# Side-chain replacements in an antibody Fv modelled against ThiS

The target was the bacterial thiamine biosynthesis protein ThiS: MTLTASPSSIQLNGQPYVTSAPDVLALVAELLGKPLRSDGSCASGARLGVAVAVNGVVVPRVQWQGTPVAAGQRIEVVTAKQGG

The starting binder was an antibody Fv: VH: EVQLLESGGGLVQPGGSLRLSCAASGFTLSNYAMSWVRQAPGKGLEWVSSILPGGVNTYYADSVKGRFTISRDNSKNTLYLQMNSLRAEDTAVYYCARTNKFSGLLLDHMAVWGQGTTVTVSS VL: QAVLTQPASLSASPGASASLTCTLRSGIDDDDYYIYWYQQKPGSPPQYLLRYYSDSDKQQGSGVPSRFSGSKDASANAGILLISGLQSEDEADYYCMIRHGDSYVFGGGTKLTVL

Predicted structure:
Amino acid sequence: MTLTASPSSIQLNGQPYVTSAPDVLALVAELLGKPLRSDGSCASGARLGVAVAVNGVVVPRVQWQGTPVAAGQRIEVVTAKQGG
Amino acid sequence: EVQLLESGGGLVQPGGSLRLSCAASGFTLSNYAMSWVRQAPGKGLEWVSSILPGGVNTYYADSVKGRFTISRDNSKNTLYLQMNSLRAEDTAVYYCARTNKFSGLLLDHMAVWGQGTTVTVSS
Amino acid sequence: QAVLTQPASLSASPGASASLTCTLRSGIDDDDYYIYWYQQKPGSPPQYLLRYYSDSDKQQGSGVPSRFSGSKDASANAGILLISGLQSEDEADYYCMIRHGDSYVFGGGTKLTVL
């Protein structure tokens, strides 16, 4: 049985968002639409230019797995944009 | 039998507005992510907009951002695309599509498509 | 630079195989993505065929024959749709798609002619 948590209602980048992601790693993978390794890197080994904060506290990429996502959290996901 | 039926297409002048509708039957529309995809005459597919379950998270292609608004009316089981400030390059067949239900929290493929409705933007 | 590039057309004989490529733009790696494939026949909406991430993470669309399969060619930075045992009804336009950023991105499509 896959882990199917009840949906959590969070604030994602200041907007209501509903997710069944159990942790930050799963949430970031959901938002990017691609699988991530447990350390938050892509299959190629590339690191994402993505920073995450939960309730104003930065969550380092290696801690995304296991950092819970729960109803009522304020989560910021910020992409470090590159030109062109 | 799951079905999507688009309507509201037609001829409109540049700068005009048009609202497309997509009536869903055989399923509860608010339980699914829904998308609009368009296809200009003789051209390929172009994603336009998506709305996630729960109706508050919306995404838009850069080419339509600020001009188009995706929405749904759960009481009518209907998806909408409000198109403002229309341009000639918006001329296309517009399809609505149901994204497969969440599977492990990922948006997945577009499994169910309507037949499309044609929008022509011309003076 | 287009995110996904597909050849405009491809021809193959009935009973043969066709290998349709979907090349990702330099700077994005095919290993990182699910690659989705759609078929579209004239006058009809697209139909989902399959998605491919890896041999252990792939999905065939409902009712899609097993002669349609997905793969990747890392040396070409590309997804591949293989159609074996070509039949006349396989003549269609084929689109690849990925989820890139918060968007869906389609390739330009390949018109497959079966002659």
């Amino acid at each position: 049985m896959t882990l199917t948590a009840s949906p959590s209602s969070i604030q994602l980048n200041g907007q209501p968002y509903v997710t069944s992601a159990p942790d930050v790693l799963a949430l970031v993978a959901e938002l990017l639409g691609k699988p991530l390794r447990s350390d938050g890197s892509c299959a190629s080994g590339a690191r994402l230019g993505v920073a995450v904060a939960v309730n104003g506290v930065v969550v380092p990429r290696v801690q995304w797995q296991g950092t819970p996502v729960a109803a009522g959290q304020r989560i910021e996901v910020v992409t470090a944009k590159q030109g062109g | 039998e799951v079905q999507l039926l688009e309507s509201g297409g037609g001829l409109v002048q540049p700068g005009g507005s048009l609202r497309l509708s997509c009536a869903a039957s055989g399923f509860t529309l608010s339980n699914y992510a829904m998308s609009w995809v368009r296809q200009a005459p003789g051209k390929g597919l172009e994603w336009v907009s998506s709305i996630l379950p729960g109706g508050v998270n919306t995404y838009y292609a850069d080419s339509v951002k600020g001009r188009f608004t995706i929405s749904r009316d759960n009481s009518k089981n209907t998806l909408y695309l409000q198109m403002n400030s229309l341009r000639a390059e918006d001329t296309a067949v517009y399809y609505c599509a149901r994204t497969n239900k969440f599977s492990g929290l990922l948006l997945d493929h577009m499994a169910v498509w309507g037949q499309g409705t044609t929008v022509t933007v011309s003076s | 630079q287009a995110v996904l590039t597909q050849p405009a057309s491809l021809s193959a004989s009935p009973g043969a195989s066709a290998s349709l490529t979907c090349t990702l733009r330099s700077g994005i790696d095919d290993d990182d993505y699910y690659i989705y494939w759609y078929q579209q026949k004239p006058g009809s909406p697209p139909q989902y065929l399959l998605r491919y991430y890896s041999d252990s993470d792939k999905q065939q669309g409902s009712g899609v024959p097993s002669r349609f399969s997905g793969s990747k060619d890392a040396s070409a930075n590309a997804g591949i749709l293989l159609i074996s045992g070509l039949q006349s009804e396989d003549e269609a336009d084929y689109y690849c798609m990925i989820r890139h950023g918060d968007s869906y991105v389609f390739g330009g499509g390949t018109k497959l002619t079966v002659l």

The site took in target strand residues P16 and Y17, helical residues E30 and L31, and the loop segments G33–P35 and C42–S44. At the start, the heavy chain covered the strand and E30, while the light chain covered L31 and the loops. Residues are numbered sequentially along each chain, without an antibody numbering scheme.

All structures were computer models, and all effects on binding were predicted from them rather than measured. Each trial was compared with the parent sequence, meaning the best design up to that point.

## 1. Heavy-chain L105I / light-chain Y34F

Heavy-chain L105 in CDR-H3 grazed target E30, and light-chain Y34 in CDR-L1 rested against target K34 and P35. On this prediction, the two replacements would make binding weaker, so the parent sequence was kept. The variant could not be placed reliably on the target, and neither replacement could be singled out as the cause.

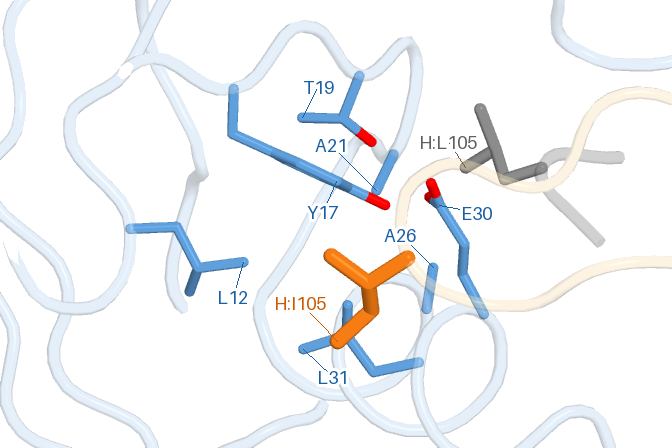
Heavy-chain L105I is overlaid on the parent pose, with the old side chain gray, the new one orange and target residues, including Y17, E30 and L31, blue. Each close-up shows one of several predicted models, with close polar atoms joined by dashes; the description keeps to bonds found in a majority of the models.

## 2. Heavy-chain V56L / light-chain D32M

Heavy-chain V56 in CDR-H2 lay against target P16. Light-chain D32 in CDR-L1 contacted target C42 and hydrogen-bonded to the backbone of A43 and S44 and to the S44 side chain. Together, the replacements were predicted to hurt binding and were dropped. No dependable pose emerged. Methionine cannot reproduce the hydrogen bonding of a carboxylate, a plausible cost, although V56L may also have contributed.

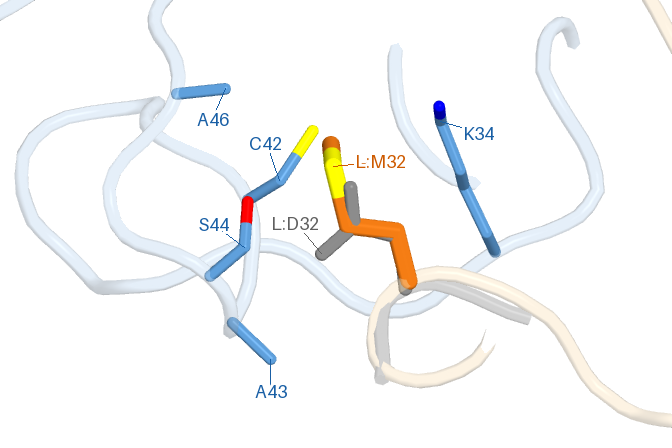
Light-chain D32M is overlaid on the parent pose beside target C42, A43 and S44.

## 3. Light-chain D32S

Light-chain D32, the hydrogen-bonding partner of target A43 and S44, was replaced alone. The prediction was a far worse binder, and the parent sequence stood. The variant's placement was uncertain, but the loss could be assigned to this position. Serine is polar yet shorter and uncharged, which suggested that the target loop needed the reach and acceptor oxygens of aspartate.

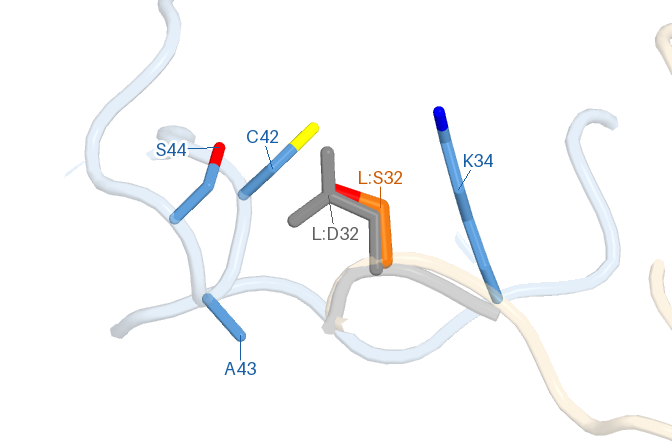
Light-chain D32S is superimposed on the parent pose near target K34, C42, A43 and S44.

## 4. Heavy-chain L105F / light-chain Y53R

Heavy-chain L105 made marginal contact with target E30, while light-chain Y53 in CDR-L2 sat against target P35. With these replacements, predicted binding suffered badly, and neither was retained. The model gave no trustworthy pose. Aromatic rings pair well with proline, so arginine may have removed a useful surface, but the bulkier phenylalanine could also have been responsible.

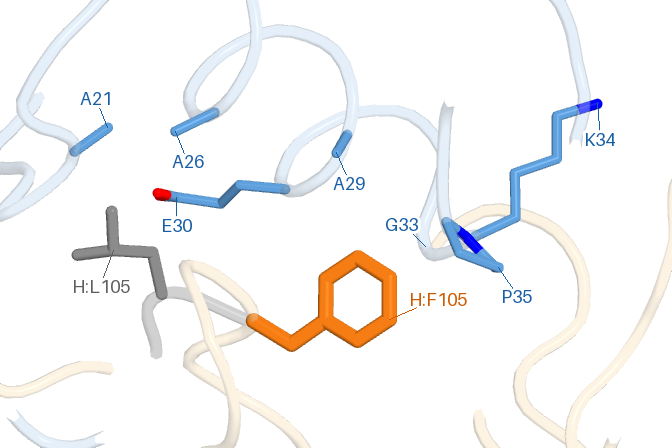
Heavy-chain L105F is shown with target residues including A26, A29 and E30.

## 5. Heavy-chain F102K/L106T

In CDR-H3, heavy-chain F102 had no persistent target contact, and L106 leaned on target E30. Benchmarked against the parent sequence, the variant ranked higher for predicted binding, and both replacements were carried forward.

Heavy-chain T106 kept the E30 contact and added a hydrogen bond to target Y17, while K102 found no regular partner. Heavy-chain N57 lost its hydrogen bond to the target P16 backbone. A small hydroxyl-bearing side chain may have suited these polar neighbours better than leucine, although its effect was not separated from that of F102K.

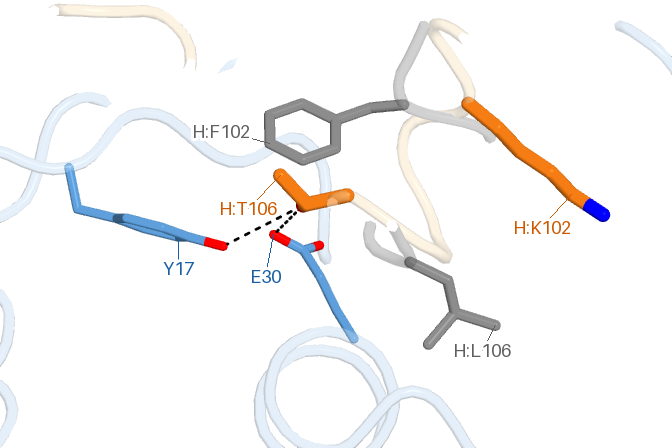
Heavy-chain F102K/L106T is shown with target Y17 and E30, the previous binder overlaid on the new pose.

## 6. Light-chain Y33R/D57S

Light-chain Y33 in CDR-L1 lay along target K34, and light-chain D57 in CDR-L2 just reached target P35. Modelled engagement of the target waned sharply, and the variant was set aside.

Light-chain S57 settled against P35, but R33 held no stable contact and the pose moved. Light-chain D32 gained a salt bridge to target K34, which light-chain Y53 now also touched. However, D32 lost target C42 and its bond to the A43 backbone, and light-chain D29 lost target S44. Placing arginine near lysine may have caused repulsion that disturbed the hold on this loop.

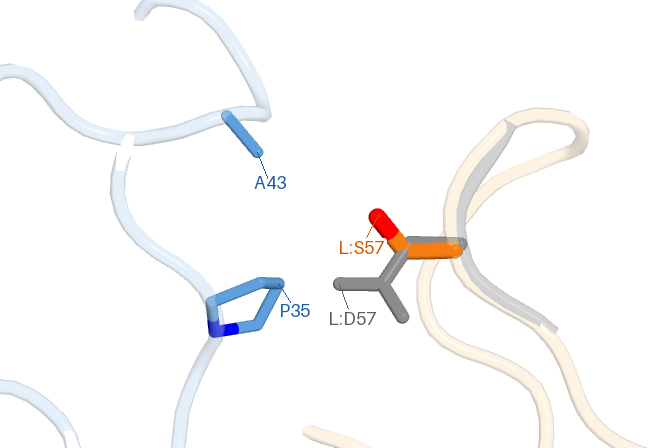
Light-chain D57S is shown near target P35 and A43, the previous binder overlaid on the new pose.

## 7. Heavy-chain S103V / light-chain Y34F

Heavy-chain S103 in CDR-H3 brushed target E30, and light-chain Y34 contacted target K34 and P35. By this prediction the pair would weaken binding, so the parent sequence remained.

Light-chain F34 preserved the tyrosine's contacts, and heavy-chain V103 lightly touched target V18, so the contacts did not explain the decline. Y34F had also featured in trial 1, hinting at a role for the hydroxyl, but neither trial isolated it.

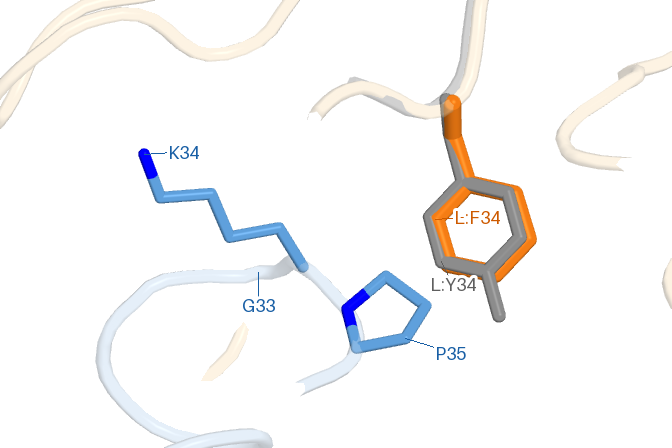
Light-chain Y34F is shown beside target G33, K34 and P35.

## 8. Heavy-chain G104M

Heavy-chain G104 in CDR-H3 skimmed target A29 and E30. The replacement was computed to hurt binding and was not kept. Methionine made no lasting target contact. Glycine allows close approach and backbone angles that other residues disfavor, so the loop may have lost that freedom with nothing gained in return.

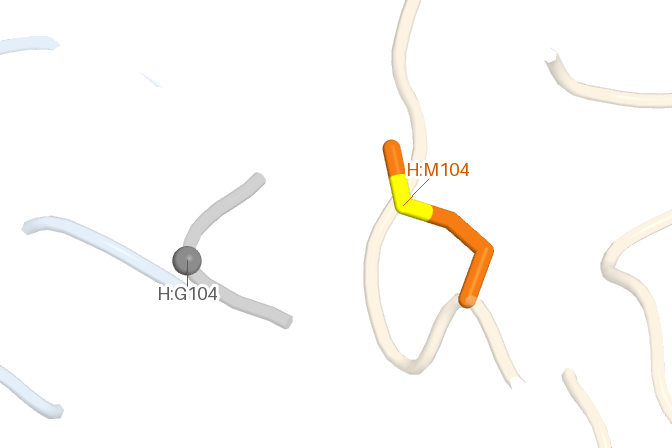
Heavy-chain G104M is shown with the previous binder overlaid on the new pose and no target residue near enough to draw.

## 9. Heavy-chain L52I / light-chain D32S

Heavy-chain L52 in CDR-H2 pressed against target Y17, and light-chain D32 held the target C42–S44 segment. The result was a far worse predicted binder, which was discarded. No reliable pose was obtained. D32S alone had caused a large loss in trial 3 and could account for this one, leaving the effect of L52I unknown.

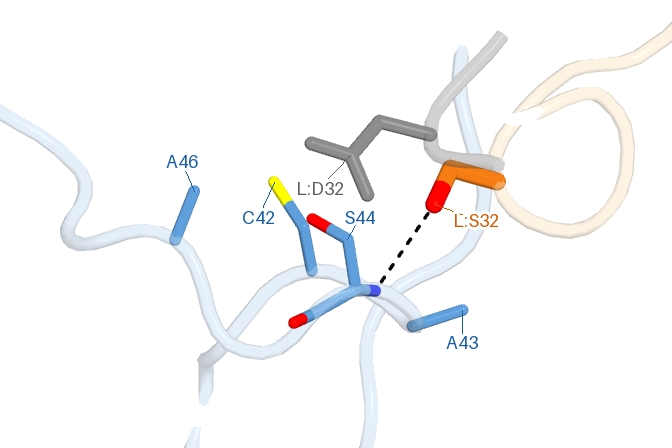
Light-chain D32S is shown with target C42, A43, S44 and A46.

## 10. Light-chain H100E

Light-chain H100 in CDR-L3 had no consistent contact with the target. With glutamate there, predicted binding improved, and the variant became the parent sequence.

Light-chain E100 likewise had no steady partner. Its neighbour R99, however, gained a hydrogen bond to the target E30 backbone, while light-chain Y34 lost contact with target K34. The benefit was probably indirect, perhaps through the positioning of R99 or a more favorable charge near the target lysine.

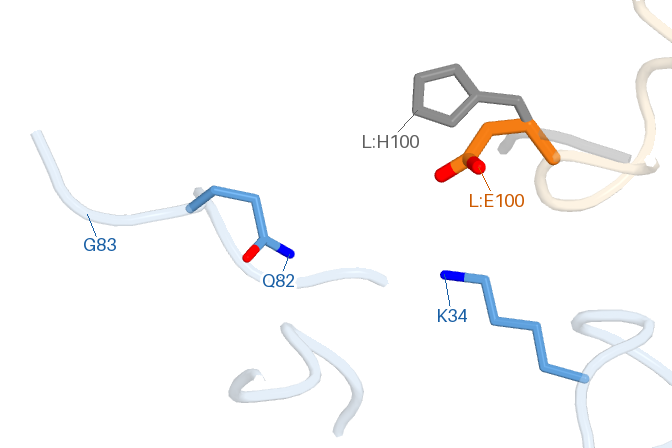
Light-chain H100E is shown with target K34, Q82 and G83.

## 11. Heavy-chain L52D / light-chain R99V

Heavy-chain L52 contacted target Y17. Light-chain R99 in CDR-L3 hydrogen-bonded to the backbone of target E30 and L31 and lay over G33. Against the parent sequence, the variant ranked far lower for predicted binding and was rejected.

Heavy-chain D52 had no stable contact, and light-chain V99 only grazed G33. The pose shifted, and light-chain Y33 lost the hydrogen bond it had been making to target K34. Valine's side chain cannot donate hydrogen bonds, and aspartate is a poor partner for an aromatic face, so either replacement could have been costly.

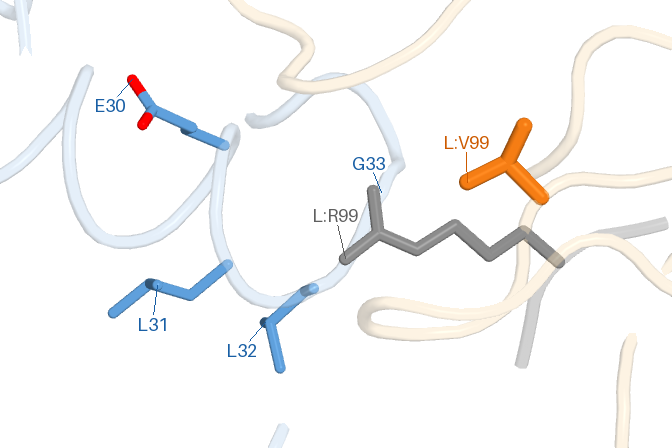
Light-chain R99V is shown against target E30, L31, L32 and G33.

## 12. Heavy-chain T106D

In the current parent sequence, heavy-chain T106 rested on target E30. Predicted engagement of the target persisted about unchanged, and threonine was retained.

Aspartate made no sustained contact, and the binder repositioned. Heavy-chain P53 met target Y17, and heavy-chain G55 and N57 hydrogen-bonded to the backbone of target P16 and L12, respectively. Light-chain R99 lost its bond to E30. The gains in CDR-H2 may have offset the losses around E30.

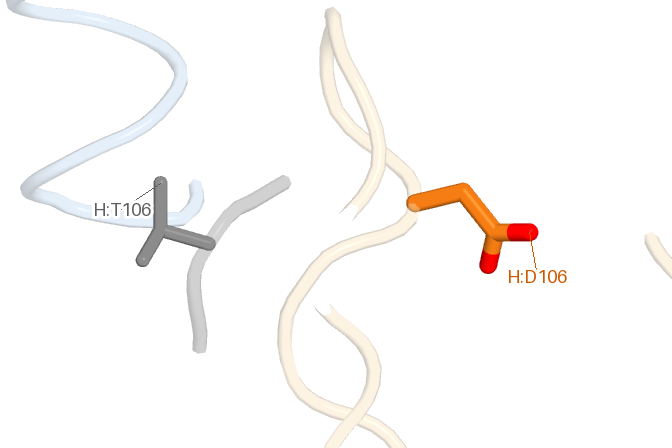
Heavy-chain T106D is shown with the previous binder superimposed on the new pose and no target residue within drawing range.

## 13. Light-chain Y33A/R99K

Light-chain Y33 hydrogen-bonded to target K34, while light-chain R99 engaged target G33 and the backbone of E30 and L31. On this prediction, the replacements would make binding much weaker, and both were dropped.

The pose could not be established with confidence. Alanine removes the ring and hydroxyl, and lysine keeps the charge but lacks arginine's broad, planar hydrogen-bonding group. Either loss could have mattered, consistent with trials 6 and 11.

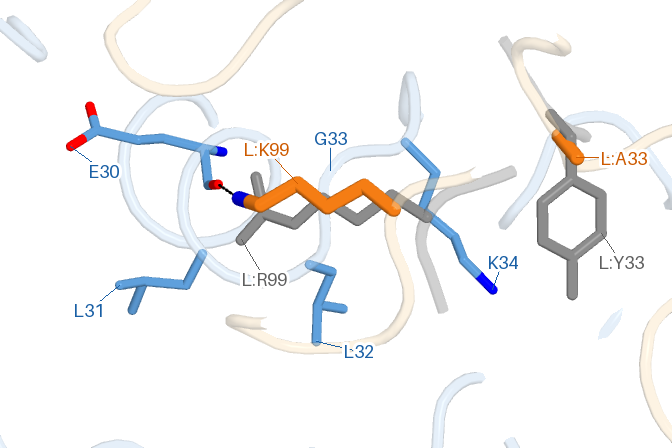
Light-chain Y33A/R99K is shown with the target segment from E30 to K34.

## 14. Light-chain D29L

Light-chain D29 in CDR-L1 sat against target S44. The replacement made little difference to computed binding, and the parent sequence was kept. Leucine made only glancing contact with S44, suggesting that this position contributed little, unlike nearby light-chain D32.

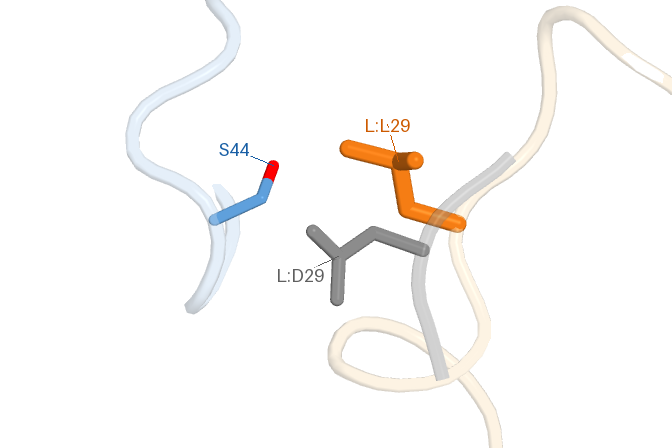
Light-chain D29L is shown beside target S44.

## 15. Heavy-chain V56I / light-chain D102M

Heavy-chain V56 now only brushed target Q15, and light-chain D102 in CDR-L3 had no regular target contact. The prediction was a far better binder, and both replacements were adopted.

Heavy-chain I56 fitted against target P16, and light-chain M102 reached target L31. Each placed a nonpolar side chain on a nonpolar target residue, so added hydrophobic contact was the likely explanation. Their separate contributions were not resolved.

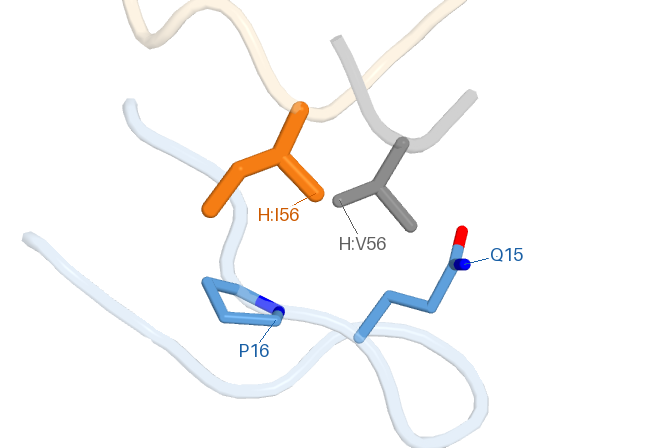
Heavy-chain V56I is shown with target Q15 and P16.

## The resulting design and the preferences of the site

The best design came from trial 15 and ranked far above the start for predicted binding. It carried heavy-chain V56I/F102K/L106T and light-chain H100E/D102M, and its interface was modelled with confidence.

Its sequence was: VH: EVQLLESGGGLVQPGGSLRLSCAASGFTLSNYAMSWVRQAPGKGLEWVSSILPGGINTYYADSVKGRFTISRDNSKNTLYLQMNSLRAEDTAVYYCARTNKKSGLTLDHMAVWGQGTTVTVSS VL: QAVLTQPASLSASPGASASLTCTLRSGIDDDDYYIYWYQQKPGSPPQYLLRYYSDSDKQQGSGVPSRFSGSKDASANAGILLISGLQSEDEADYYCMIREGMSYVFGGGTKLTVL

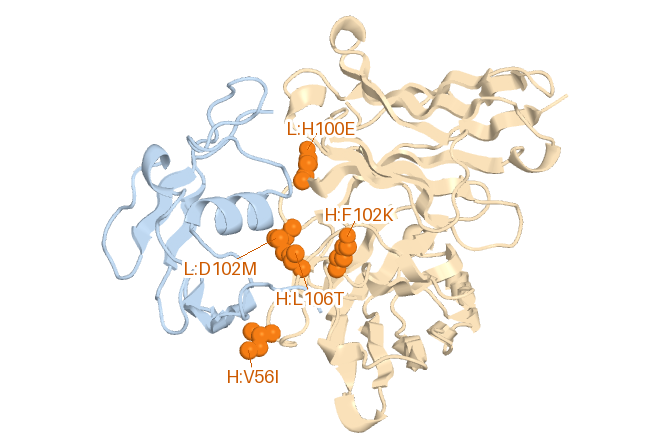
The whole complex is shown with the target pale blue, the binder pale orange and side chains that differ from the start as orange spheres.

The predictions favored a polar light-chain core. The clearest requirement was aspartate at light-chain 32, hydrogen-bonding to target A43 and S44. Paired replacements also supported keeping light-chain R99 against the target backbone near E30, and light-chain tyrosines 33, 34 and 53 around target K34 and P35. Glutamate was preferred to histidine at light-chain 100, apparently indirectly, and neighbouring G101 formed a backbone hydrogen bond with target L32.

Around this core, the favored design used nonpolar side chains: heavy-chain L52, I56 and L105 on target Y17, P16 and P7, respectively, and light-chain M102 on target L31. Heavy-chain N57 bonded to the target P16 backbone. Heavy-chain 106 accepted threonine or aspartate, and light-chain 29 accepted aspartate or leucine.

The predictions argued against removing the light-chain D32 carboxylate or putting a bulky residue in place of heavy-chain G104. Less directly, they also argued against replacing light-chain R99 or introducing arginine beside target K34 and P35.